Student: An arginine on a target loop, with prolines nearby, faces a cluster of binder glutamates. What happens as this interface is mutated? The target is a DUF2249 domain-containing protein from Vibrio tapetis: MDLQQVTSLDVSELEPPQPMQLITAALQKLAIGEVVSVKHRRIPFPLFDMLAGRFDYFCDEITSSHYQIYFWQLKDSKAKALAEHLSLNSRSKDQRDLEKLDLEKLALKKLGNHKSSSEHDK

The starting design is a 64-residue minibinder: MSKKELAELLLRYAKDFIDNYVEKVIEYYKEKGNEISDEEIEEKYREGYEELEEFFDILLEQNQ

Tutor: That is target Arg42, which meets the binder's second helix; the first helix lies across target Ile43, Phe45 and Pro46. All structures and binding effects here, however believable, are computed rather than measured.

Student: How does the first trial, K30Q/E51D, fare?

Tutor: Predicted affinity decreases sharply, and no reliable pose emerges. Binder Glu51 had lain against target Pro44 and Pro46 while salt-bridging Arg42, so aspartate may be too short. Binder Lys30 had no stable contact, but the mutations are not separated.

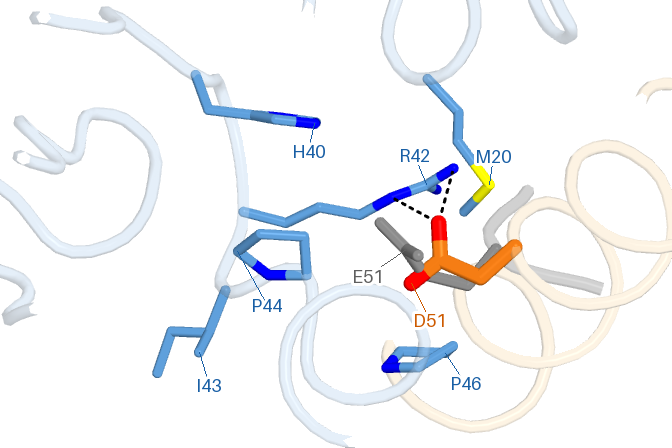
E51D, with the old side chain gray, the new one orange, and target residues including Arg42, Pro44 and Pro46 blue. Each close-up shows one of several predicted models, with close polar atoms joined by dashes; the text goes by what most predictions agree on, which may be fewer bonds.

Student: And I36K/E50D?

Tutor: It scores far below the starting design, with no dependable placement. Shortening binder Glu50 could strain its salt bridges to target Arg41 and Arg42. Alternatively, a charge replacing Ile36, in the binder's loop, might disturb the fold.

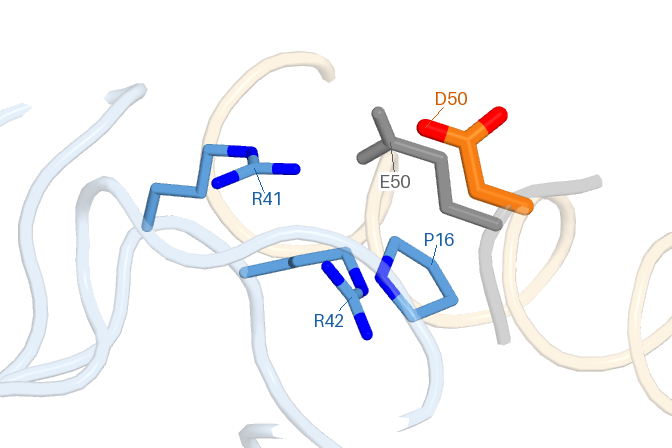
E50D, overlaid on the earlier pose, beside target Pro16, Arg41 and Arg42.

Student: What about E54P/D57S?

Tutor: Computed binding goes down steeply, leaving the pose uncertain. Binder Glu54 had nestled among target prolines, hydrogen-bonded to the Met20 backbone and paired with Arg42; binder Asp57 touched Pro17. Proline cannot supply those polar bonds and may kink the helix.

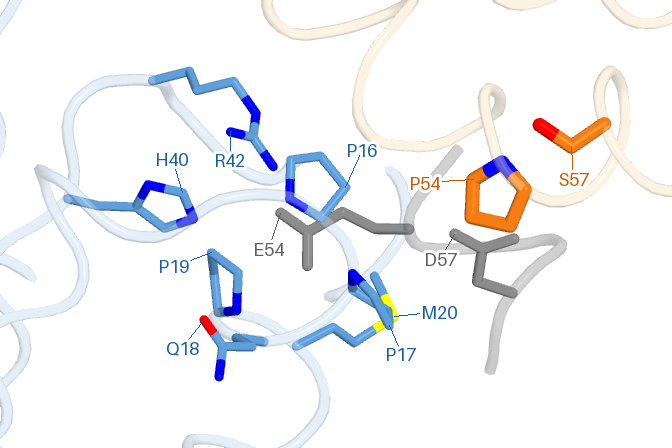
E54P/D57S, overlaid on the earlier pose, near target Pro17, Met20 and Arg42.

Student: What does V25A/Y28F do?

Tutor: The modelled interface deteriorates. On the binder's first helix, Ala25 only grazes target Phe45, where valine packed. Phe28 keeps its ring contacts but, lacking a hydroxyl, loses hydrogen bonds to the backbone of target Cys59 and Glu61. Either loss could matter.

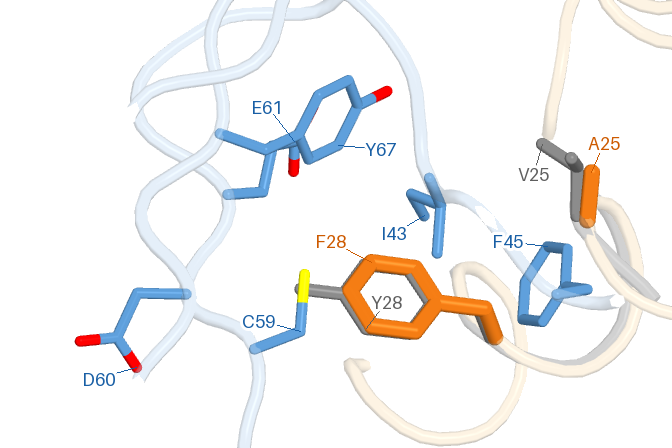
V25A/Y28F with target Ile43, Phe45, Cys59 and Glu61.

Student: And K32R/E50L?

Tutor: Predicted binding is improved, making this the working design. Binder Leu50 gives up glutamate's salt bridges but still rests against target Pro16 and Arg42, while position 32 just brushes Cys59 either way. Binder Tyr28 loses contact with Phe45. Leucine may favor the helix and ease crowding among negative charges, though neither mutation is isolated.

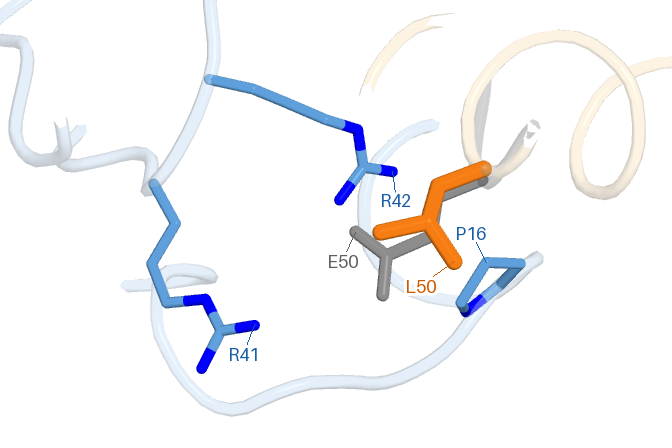
E50L beside target Pro16, Arg41 and Arg42.

Student: How does E54D compare?

Tutor: Predicted binding is essentially unchanged, and Glu54 stays. Aspartate keeps the salt bridge to target Arg42 but loses the Met20 backbone bond and contacts with Pro17 and Pro19. Charge may matter more than reach here.

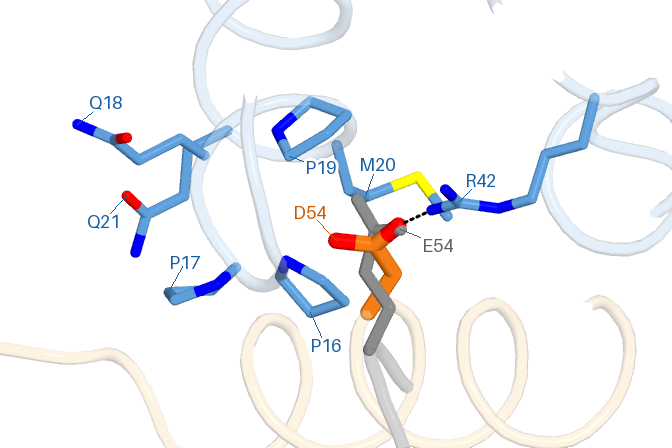
E54D among target Pro16, Pro19, Met20 and Arg42.

Student: What happens with E40Y?

Tutor: It scores far below the working design, without a trustworthy pose. Binder Glu40, on the second helix, only skimmed target Ser64, so its contacts do not explain the drop.

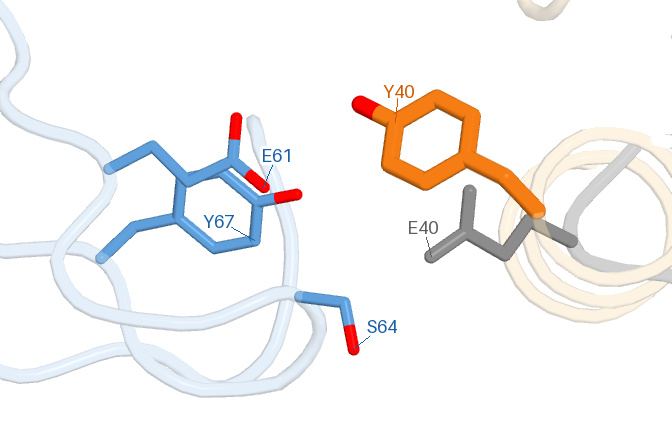
E40Y near target Glu61, Ser64 and Tyr67.

Student: And F55Y?

Tutor: Predicted affinity increases, and the mutation is carried forward. Binder Phe55 had no lasting target contact, whereas tyrosine reaches target Met50. The slightly longer side chain plausibly extends the second helix's contact surface.

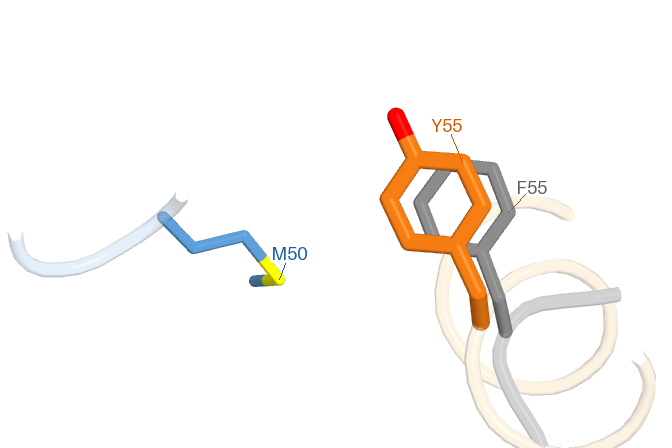
F55Y beside target Met50.

Student: What comes of E51M/E61D?

Tutor: The modelled interface deteriorates badly, with no convincing pose. Methionine cannot form binder Glu51's salt bridge to target Arg42, and shortening binder Glu61 may break its hydrogen bond to target Gln21. Both Glu51 replacements accompany large losses, though each has a companion mutation.

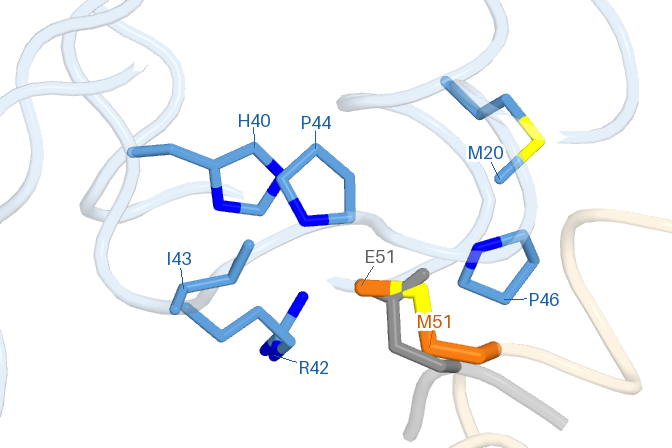
E51M with target Arg42, Pro44 and Pro46.

Student: What about Y28F alone?

Tutor: Computed binding holds about level, so Tyr28 remains. Phenylalanine again forfeits the backbone hydrogen bonds, while regaining contact with target Phe45. The hydroxyl seems dispensable, which points toward V25A in the earlier pair, although the background differs.

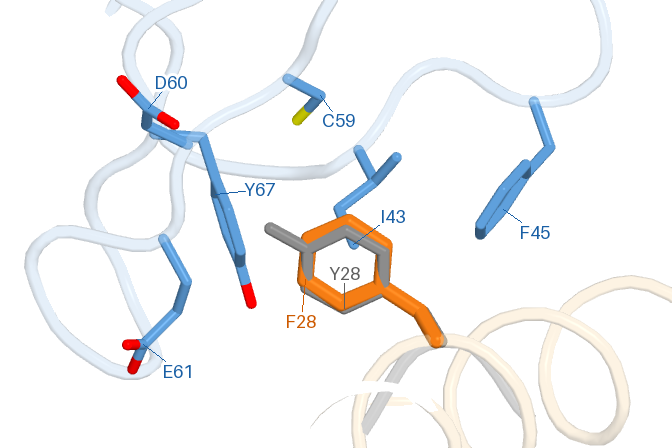
Y28F among target Ile43, Phe45, Cys59 and Glu61.

Student: And K24N/R32Q?

Tutor: Predicted binding is reduced. Binder Asn24 still touches target Phe45 but lacks lysine's salt bridge to Asp49. Position 32 remains marginal against target Cys59, so the missing charge pair is the likelier cause.

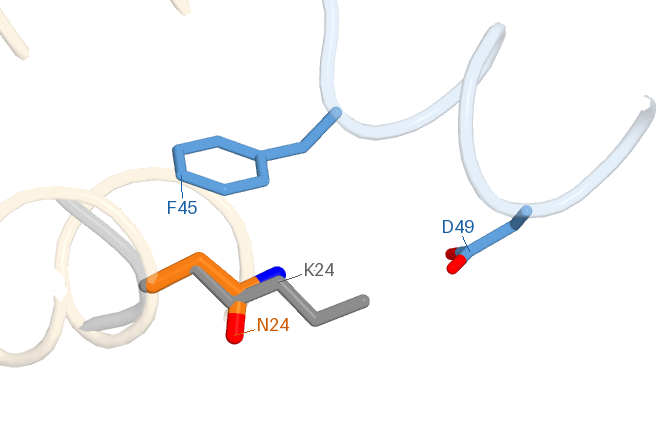
K24N beside target Phe45 and Asp49.

Student: How does E47D/I58F turn out?

Tutor: It scores above the working design and replaces it. Binder Phe58 keeps isoleucine's contacts with target Met20 and Gln21 and adds Thr24 and Met50, while Asp47 leans on Arg42 as glutamate did. Aromatic rings pack well against methionine, a possible explanation, but the mutations are only seen together.

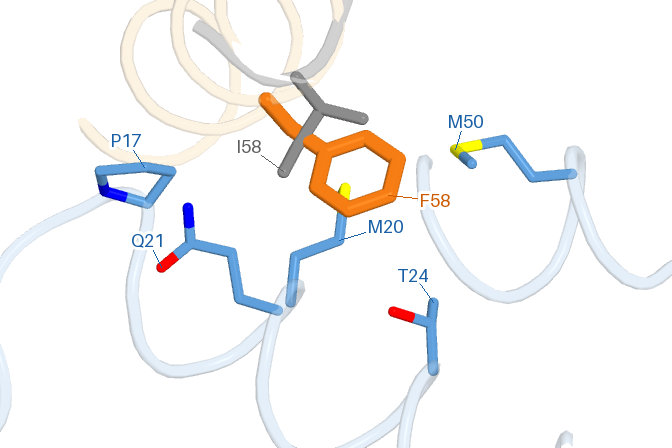
I58F with target Met20, Gln21, Thr24 and Met50.

Student: What does K44E do?

Tutor: Predicted affinity decreases greatly, and the pose becomes unreliable. Binder Lys44 had hydrogen-bonded to target Tyr67 and the Ser64 backbone. Glutamate cannot donate such bonds and may be repelled by target Glu61.

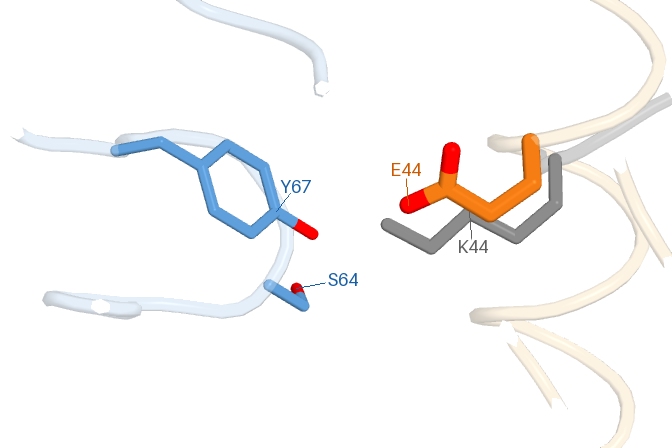
K44E, overlaid on the earlier pose, near target Ser64 and Tyr67.

Student: And K24V/D47Q?

Tutor: Computed binding goes far down, with no settled placement. Valine removes the charge that paired binder Lys24 with target Asp49, and glutamine removes an acid beside target Arg42. Both could contribute.

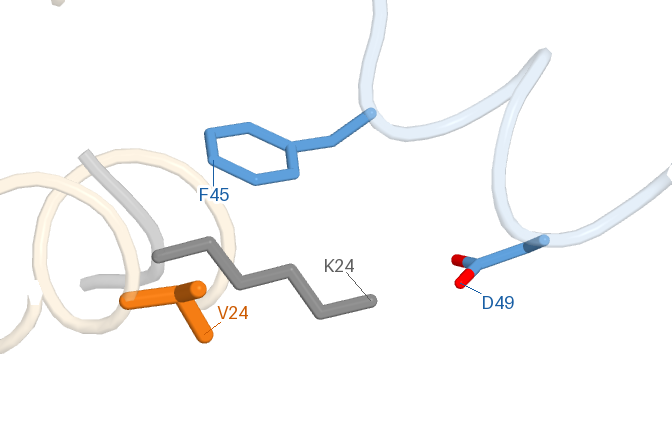
K24V, overlaid on the earlier pose, beside target Phe45 and Asp49.

Student: What about E8D/R32N?

Tutor: This trial scores below the working design. Binder position 8 has no regular target contact before or after, and position 32 loses only a glancing touch on target Cys59. The contacts offer little explanation.

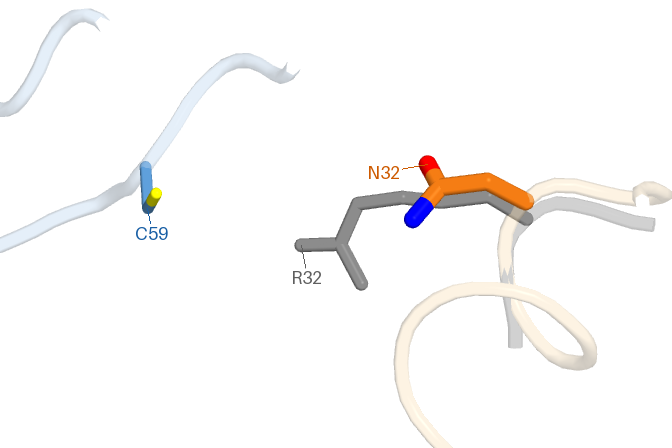
R32N near target Cys59.

Student: How does R32Q/L50I fare?

Tutor: Predicted binding is about the same, and neither mutation is kept. Binder Ile50 meets target Arg42 as leucine did, and Gln32 grazes target Cys59 and Glu61. Elsewhere, binder Tyr21 loses packing against Ile43, and Glu53 against Pro16. Tolerance of R32Q here further implicates K24N earlier.

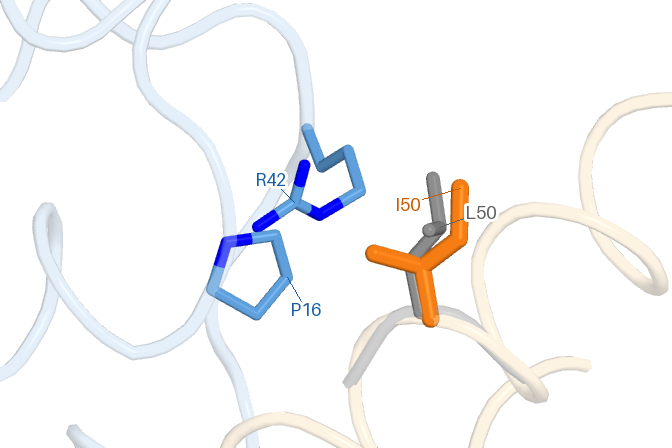
L50I beside target Pro16 and Arg42.

Student: And E54K?

Tutor: Predicted binding is greatly reduced, with no credible pose. Lysine puts a positive charge where binder Glu54 paired with target Arg42. Since aspartate is tolerated, this position appears to need an acid.

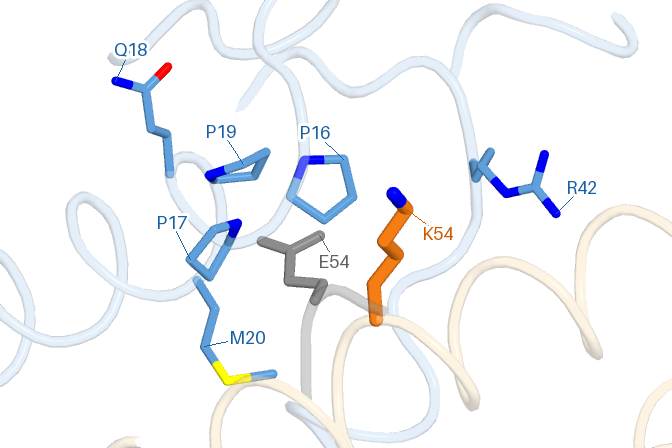
E54K among target Pro16, Pro17, Met20 and Arg42.

Student: Which design comes out best overall?

Tutor: The one carrying K32R/E47D/E50L/F55Y/I58F, which scores far above the start and has a confidently predicted interface: MSKKELAELLLRYAKDFIDNYVEKVIEYYKERGNEISDEEIEEKYRDGYLELEEYFDFLLEQNQ

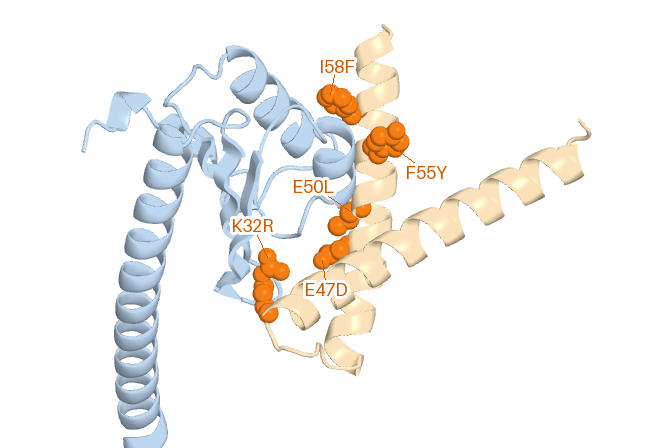
The final complex, with the target pale blue, the binder pale orange and side chains differing from the start as orange spheres.

Student: So what does this target want from a binder?

Tutor: The predictions favor acids at binder positions 51 and 54 to pair with target Arg42. Position 54 accepts either acid, while 51 may need glutamate's length. Neighboring position 50 can be leucine or isoleucine. They also favor binder Lys44 as a donor toward target Ser64 and Tyr67, Tyr55 against target Met50, and probably Phe58 spanning Met20 and Met50.

On the binder's first helix, they favor Lys24 opposite target Asp49, probably valine at 25 against Phe45, and either aromatic ring tried at 28. Binder Phe17, Tyr21 and Tyr29 also line the interface but are untested.

The changes to avoid, by these predictions, are charge reversal at binder positions 44 or 54, tyrosine at 40 and, less certainly, proline within the second helix or any loss of Lys24 or Glu51.